The target is the HTH La-type RNA-binding domain of LHP1 from Cryptococcus neoformans: VPNLDPLRFYVLGQVEYYFSMQNLAMDFFLRQQMDSEGWIDIAMIASFNRIKSLTPETSIVRECMILSNYLEVREDKVRLSGAESHRWVLP

The starting binder is an antibody Fv, numbered sequentially along each chain: VH: QITLKESGPTLVKPTQTLTLTCTFSGFSLSTPFVDVSWIRQPPGKALEWLASILGPDLKFNNPSLKSRLTVTKDTSKNQVVLTMTNMDPVDTATYYCARTYLVHRDNSVLAIWGQGTLVTVSS VL: DIQMTQSPSSLSTSVGDRVTITCRASQDISKYLAWYQQKPGKAPKLLIYAASNLASGVASRFSGSGSGTDFTFTISSLQPEDVATYFCQQDKSLLWTFGQGTKLEIK

Structure prediction before any mutation:
Amino acid sequence: VPNLDPLRFYVLGQVEYYFSMQNLAMDFFLRQQMDSEGWIDIAMIASFNRIKSLTPETSIVRECMILSNYLEVREDKVRLSGAESHRWVLP
Amino acid sequence: QITLKESGPTLVKPTQTLTLTCTFSGFSLSTPFVDVSWIRQPPGKALEWLASILGPDLKFNNPSLKSRLTVTKDTSKNQVVLTMTNMDPVDTATYYCARTYLVHRDNSVLAIWGQGTLVTVSS
Amino acid sequence: DIQMTQSPSSLSTSVGDRVTITCRASQDISKYLAWYQQKPGKAPKLLIYAASNLASGVASRFSGSGSGTDFTFTISSLQPEDVATYFCQQDKSLLWTFGQGTKLEIK
Repeated sequence: VPNLDPLRFYVLGQVEYYFSMQNLAMDFFLRQQMDSEGWIDIAMIASFNRIKSLTPETSIVRECMILSNYLEVREDKVRLSGAESHRWVLP
Repeated sequence: QITLKESGPTLVKPTQTLTLTCTFSGFSLSTPFVDVSWIRQPPGKALEWLASILGPDLKFNNPSLKSRLTVTKDTSKNQVVLTMTNMDPVDTATYYCARTYLVHRDNSVLAIWGQGTLVTVSS
Repeated sequence: DIQMTQSPSSLSTSVGDRVTITCRASQDISKYLAWYQQKPGKAPKLLIYAASNLASGVASRFSGSGSGTDFTFTISSLQPEDVATYFCQQDKSLLWTFGQGTKLEIK
């Protein structure tokens, strides 16, 4: 989004990094937070030290996730969109 | 292999403005998730963090240096530029740029450092 | 500001000895601490991240432990190439701060 302020632009990139193949391959903790359909509480993501140091407001994190082409938001939960939604769910 | 190299003047006079450039090789700064920091080390003294540019344009400066510092990212040249105004002999130091890596999703480490450039501030 | 205080400031010991360096944070930083090695005239090299995790390519004689405010860096058996200054760094805050360093020498 070309007119997104620097904070929101960084938060968007950071949350997309958490759900990237690079991170998920090594981030067993994050995968453990997924339910059987791949959903994670947005509040959990917002509680990560890097995100908390940028913003105390979960609503900002949610707004950023909605802007992502790679993430799907429903109520207070987030997951990878589309065909990738279940790829990283633990057996 | 990702490498960083600092370039710029090695001698500046008091009150002059220092401009240093960090050039990335083996990696594109257009990647939206790239954090870069500037750190200095006076001879024989501790490291001091100066400023960071996170992602495309989120900037943080060391409060003790406030408005003296400007950091910009030029993705077309694959460079990050530090400008530091009103140089003084106490600012004599080796200046480093470093790339921040995220490990364990939220630990930030300075995993790749440039070789450093000594800047001497003297009349 | 989160202040990082290292102890000792310098240390001289023998090859094969166990070396212990401590770092104390002025407030709780959980596990958000890294250790670096810096040889004269060189940039720092990352050794330990997240208090206890060994960075890629780092020898297993290096280790770290601790959480909260008190952290320990250990070299299990000192080698000649380990002569350097060692620094801790907190990454809890985006305003990163470093310990003052510990200069390690061989007797």

The site is largely helical. Heavy-chain loops cover the target from P6 to Y18, both chains meet the stretch from F48 to L54, and heavy-chain D35 links the two regions through target Y10 and R50. All structures and effects described here are computed predictions, not measurements.

The first mutant combines heavy-chain D35Y + light-chain Y32T. D35 forms a hydrogen bond with target Y10 and a salt bridge with target R50, while Y32 rests against target N49. Predicted affinity stands below that of the starting binder, which remains the working design. The mutant cannot be placed reliably on the target, so its contacts are unknown, though losing the acidic partner of R50 is a plausible cost.

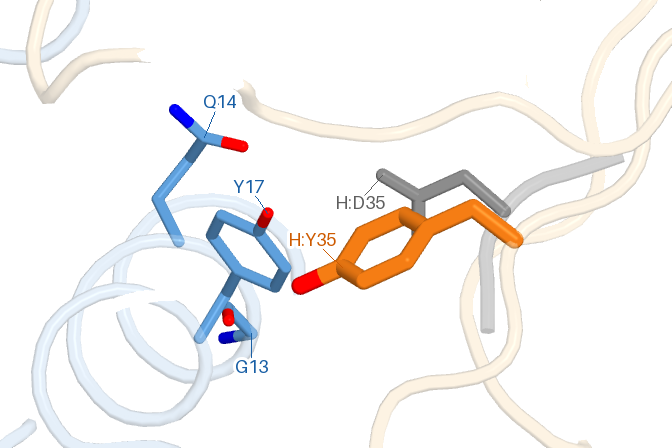
Heavy-chain D35Y near target G13, Q14 and Y17, with the old binder laid onto the new pose, the old side chain gray, the new one orange and target residues blue. Throughout, dashed lines are the polar contacts of just the one model drawn; some don't hold up in repeat predictions, and the text doesn't count them.

In heavy-chain F33Q + V103L, the original phenylalanine of CDR-H1 lies against target G13, Q14 and Y17, and the valine of CDR-H3 has no lasting contact. This variant gains predicted affinity and becomes the working design. Q33 packs against target Y10 and G13 and hydrogen-bonds to Q14 and the Y10 backbone, while heavy-chain F60 now reaches target L54. Since L103 stays unengaged, the new polar bonds are the likelier cause, although neither change is tested alone.

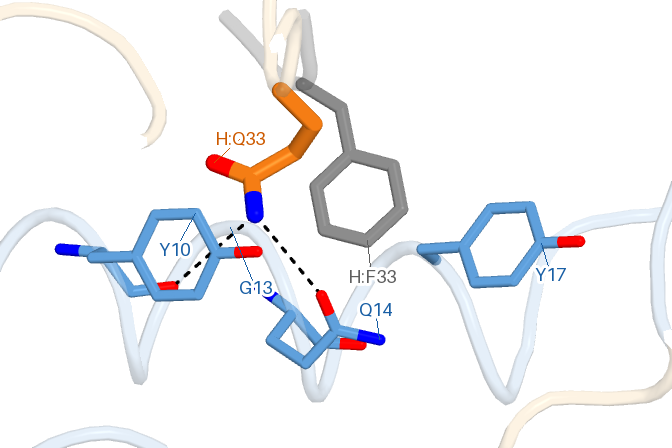
Heavy-chain F33Q with target Y10, G13, Q14 and Y17.

Heavy-chain L102W + H104L alters CDR-H3, where L102 leans on target R50 and H104 grazes target M26. The modelled bond with the target is far weaker than in the working design, and the pair is dropped. No dependable bound structure emerges. The bulky tryptophan may crowd the loop, but there are no contacts to confirm this.

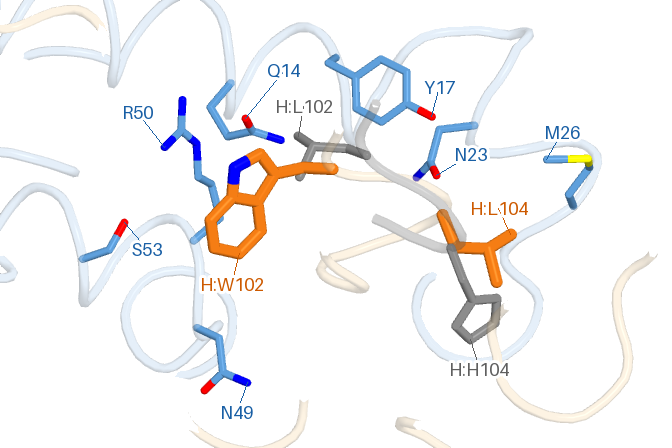
Heavy-chain L102W + H104L with target Q14, Y17, N23, M26, N49, R50 and S53.

Heavy-chain Q33S + D106M replaces the glutamine bonded to target Y10 and Q14, along with a CDR-H3 aspartate that packs against target F48 and N49 and bonds to the backbone of N49 and R50. Computed affinity moves downward, so the working design stands. S33 loses steady contact and M106 only brushes N49, although heavy-chain L102 gains packing on target Q14 and Y17. Serine is probably too short, and methionine cannot reproduce the carboxylate's hydrogen bonds.

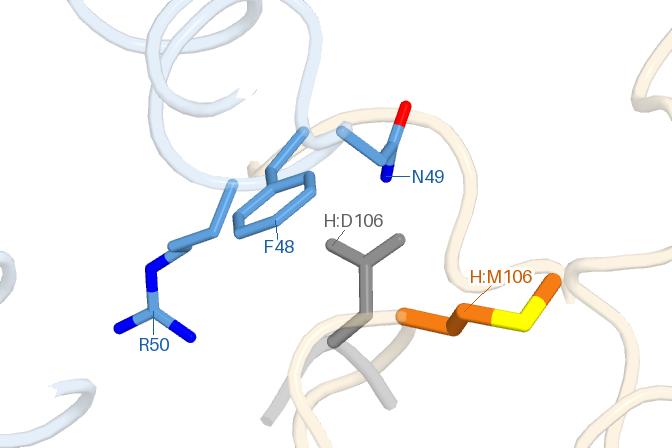
Heavy-chain D106M with target F48, N49 and R50.

The single change heavy-chain D35E lengthens the CDR-H1 acid that engages target Y10 and R50. The predicted hold on the target is tighter, and E35 is carried forward. The hydrogen bond and salt bridge both persist, and heavy-chain L58 picks up target L54. The extra methylene may let the same charge reach its partners with better geometry.

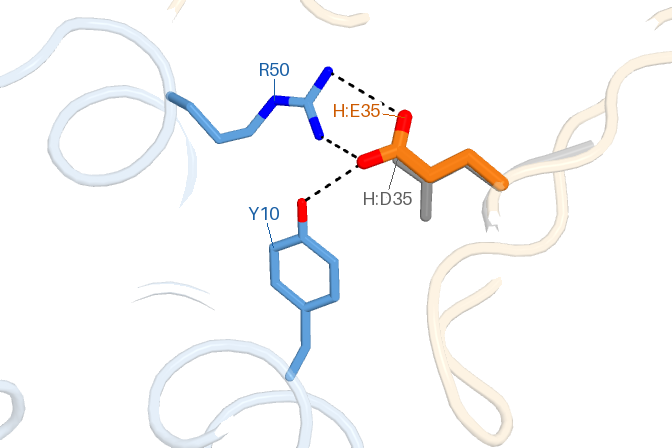
Heavy-chain D35E with target Y10 and R50.

In heavy-chain S108P + light-chain D91Y, the outgoing CDR-H3 serine hydrogen-bonds to target R50, and the CDR-L3 aspartate skims target N49. Binding is predicted to be essentially unchanged, and the working design stays. P108 packs against R50, while Y91 remains marginal. Heavy-chain L102 shifts from target R50 to Y17, and heavy-chain L58 and R105 release target L54 and F29, respectively. The gains and losses apparently balance.

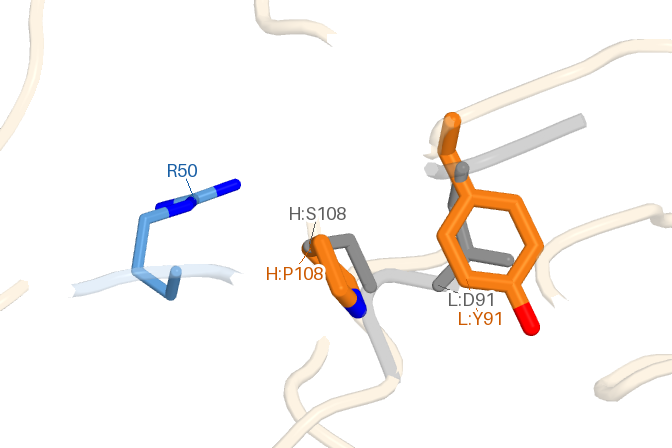
Heavy-chain S108P + light-chain D91Y with target R50.

The same pair returns in heavy-chain L102E + N107Q + S108P + light-chain D91Y. Of the additional residues replaced, L102 touches target R50 and N107 has no stable partner. Predicted affinity stands above that of the working design, and all four changes are kept. E102 hydrogen-bonds to target Q14, Q107 remains free, and P108 and Y91 make the same contacts as in the preceding mutant. Because that pair was neutral alone, the gain seems to need L102E or N107Q, and the new hydrogen bond points toward the glutamate.

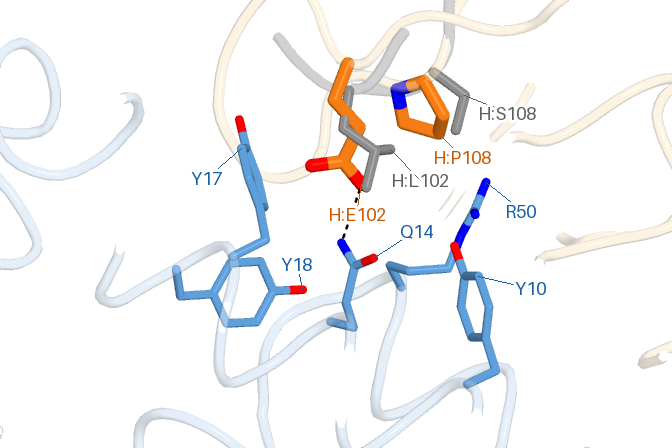
Heavy-chain L102E + S108P with target Y10, Q14, Y17, Y18 and R50.

Heavy-chain P108Q + light-chain K92L replaces the proline lying on target R50 and a CDR-L3 lysine that meets target N49 through packing and a backbone hydrogen bond. The variant gains modelled affinity and becomes the working design. Q108 still lies on R50, and L92 keeps the backbone bond. Heavy-chain E102 and H104 settle against target Y17 and M26, respectively, and light-chain L94 regains target R50. K92 sits near target K52 in the starting complex, so relief of charge repulsion may contribute.

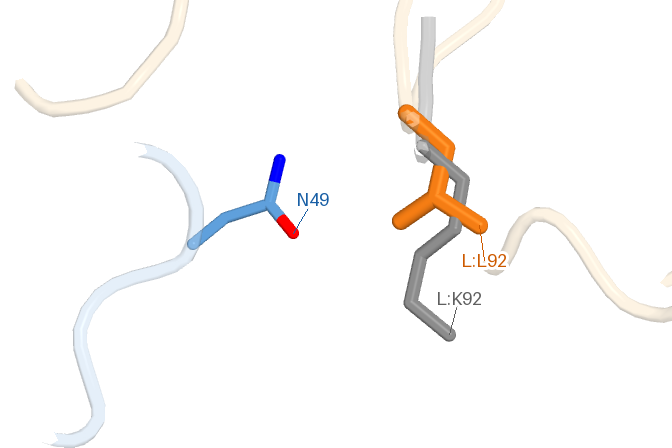
Light-chain K92L with target N49.

Heavy-chain Y101K + L110I changes two CDR-H3 residues that have no persistent contact with the target. The predicted bond is about as strong as in the working design, and neither change is adopted. The new side chains also stay off the target, which probably explains the tolerance. Heavy-chain H104 leaves target M26, and light-chain L94 leaves target R50 and L54, at little apparent cost.

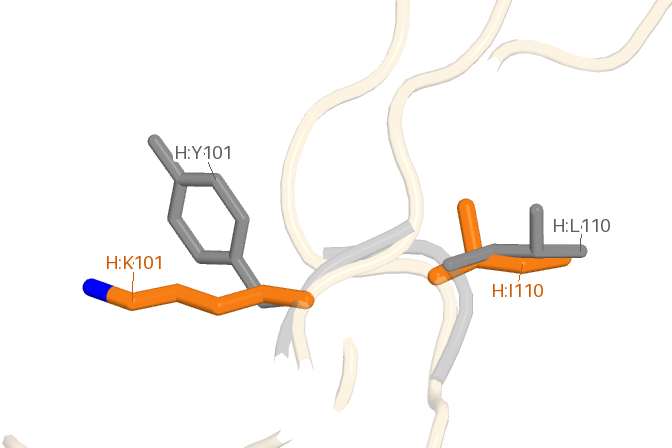
Heavy-chain Y101K + L110I, with no target residue near enough to draw.

Heavy-chain Q33F + E35D + E102L + light-chain L92K restores four starting residues. In the working design, Q33 bonds to target Y10 and Q14, E35 to target Y10 and R50, E102 to target Q14, and the L92 backbone to target N49. Computed affinity moves sharply downward, and the mutant is discarded. D35 keeps its partners, but F33 and L102 offer only packing, and K92 again approaches target K52. New hydrogen bonds from heavy-chain Q108 to target Y10, Q14 and R50 apparently cannot compensate.

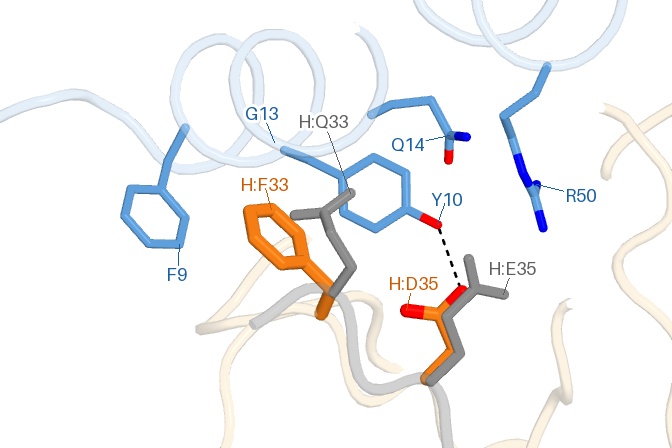
Heavy-chain Q33F + E35D with target F9, Y10, G13, Q14 and R50.

Heavy-chain Q33F + E102L + Q107S + light-chain L92K leaves heavy-chain E35 in place. It replaces the side chains bonded to target Q14, the unengaged Q107, and the leucine beside target N49. The predicted hold is far looser, so nothing is carried forward. F33 rests on target G13 and L102 on target Y17, S107 is free, and K92 retains the backbone bond. Heavy-chain Q108 bonds to target Q14, but heavy-chain D106 loses its packing on target F48 and N49. Keeping E35 does not appear sufficient when its polar neighbours are lost.

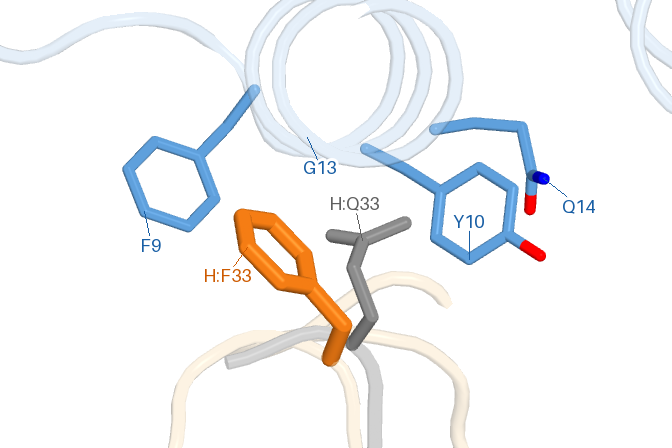
Heavy-chain Q33F with target F9, Y10, G13 and Q14.

Next comes heavy-chain E102Q + Q108V + A111D + light-chain L92Y. Beforehand, E102 contacts target Q14 and Y17, Q108 target R50, and L92 target N49, while A111 has no steady partner. Predicted binding is greatly weakened, and the working design is retained. Q102, V108 and Y92 keep those same partners and D111 finds none, so local contacts do not explain the loss. Heavy-chain Q33, however, shifts from target Y10 toward Y17, suggesting an indirect disturbance.

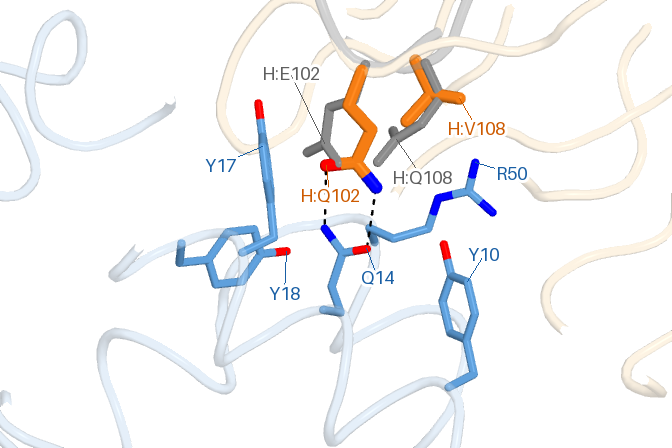
Heavy-chain E102Q + Q108V with target Y10, Q14, Y17, Y18 and R50.

Heavy-chain Q33F + light-chain L92K reverts only the glutamine bonded to target Y10 and Q14 and the leucine whose backbone meets target N49. Predicted affinity stands far below that of the working design, which is kept. F33 packs against target Y10 and G13 without hydrogen bonds, heavy-chain E35 loses its bond to Y10, and K92 preserves the backbone link. This pair suffices for a large loss, probably through the broken network around Y10, though its two changes are not separated.

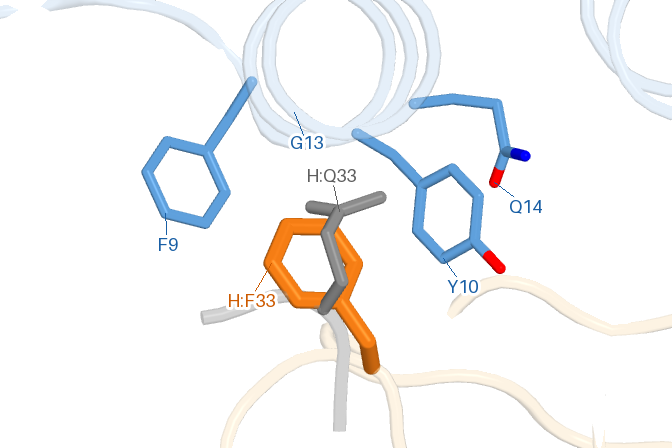
Heavy-chain Q33F with target F9, Y10, G13 and Q14.

Heavy-chain E35V + E102T + light-chain Y32F + Y91L exchanges the glutamates that engage target Y10, R50, Q14 and Y17, and the tyrosines that rest on or graze target N49. The variant loses much of its predicted affinity and is set aside. Its position on the target is too uncertain to assign contacts. As with heavy-chain D35Y, the acid facing R50 is gone, but the accompanying changes may share the responsibility.

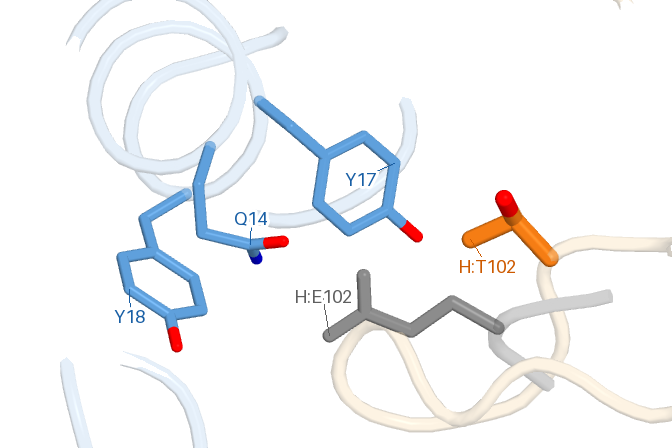
Heavy-chain E102T with target Q14, Y17 and Y18.

In heavy-chain H104G + Q108P + V109G + light-chain L92Y, the outgoing H104 touches target M26, Q108 target R50, and L92 target N49, while V109 lacks a regular contact. The modelled bond is far weaker, and the changes are not kept. Y92 holds on to N49, but G104 only skims the surface, P108 leaves R50, and heavy-chain E102 loses target Q14 and Y17. Proline at 108 is tolerated in earlier mutants, so a plausible reading is that the glycines loosen CDR-H3.

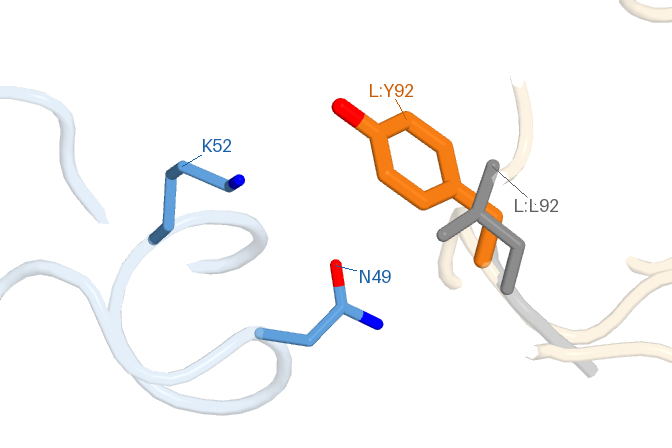
Light-chain L92Y with target N49 and K52.

The best design carries heavy-chain F33Q + D35E + L102E + V103L + N107Q + S108Q and light-chain D91Y + K92L. It is predicted to bind far better than the starting antibody, with a confidently modelled interface.

Its sequence is: VH: QITLKESGPTLVKPTQTLTLTCTFSGFSLSTPQVEVSWIRQPPGKALEWLASILGPDLKFNNPSLKSRLTVTKDTSKNQVVLTMTNMDPVDTATYYCARTYELHRDQQVLAIWGQGTLVTVSS VL: DIQMTQSPSSLSTSVGDRVTITCRASQDISKYLAWYQQKPGKAPKLLIYAASNLASGVASRFSGSGSGTDFTFTISSLQPEDVATYFCQQYLSLLWTFGQGTKLEIK

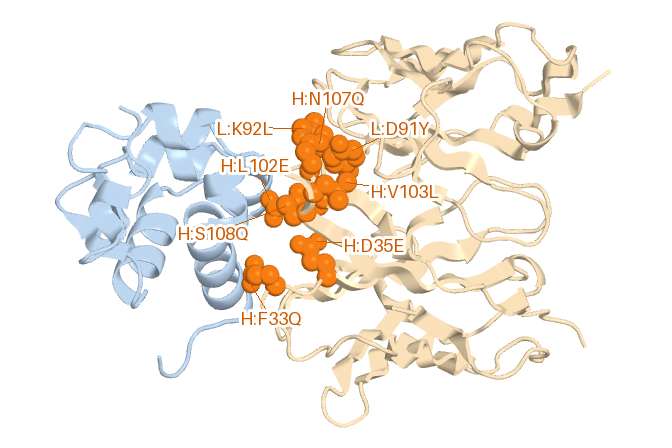
The whole final complex, with the target pale blue, the binder pale orange and side chains that differ from the start as orange spheres.

The predictions favor a polar centre facing target Y10, Q14 and R50. On the heavy chain, this means glutamine at 33, an acid at 35 and probably glutamate at 102. The preference for glutamate over aspartate at 35 is the only one established by a single change. Heavy-chain D106 adds hydrogen bonds to the target backbone at N49 and R50, and heavy-chain R105 pairs with target D27 while lying against Y18 and F48.

Around this centre, the favored design uses nonpolar packing: heavy-chain L54, P56 and L58 cover target P6, L7, F9 and Y10, while heavy-chain F60 and light-chain L94 meet target L54. Light-chain 92 bonds through its backbone, and the best-performing combination has leucine there. The predictions argue against phenylalanine or serine at heavy-chain 33, removing the acid at 35, tryptophan at 102, added glycines in CDR-H3, and a lysine near target K52, although each of these warnings rests on mutants with several changes.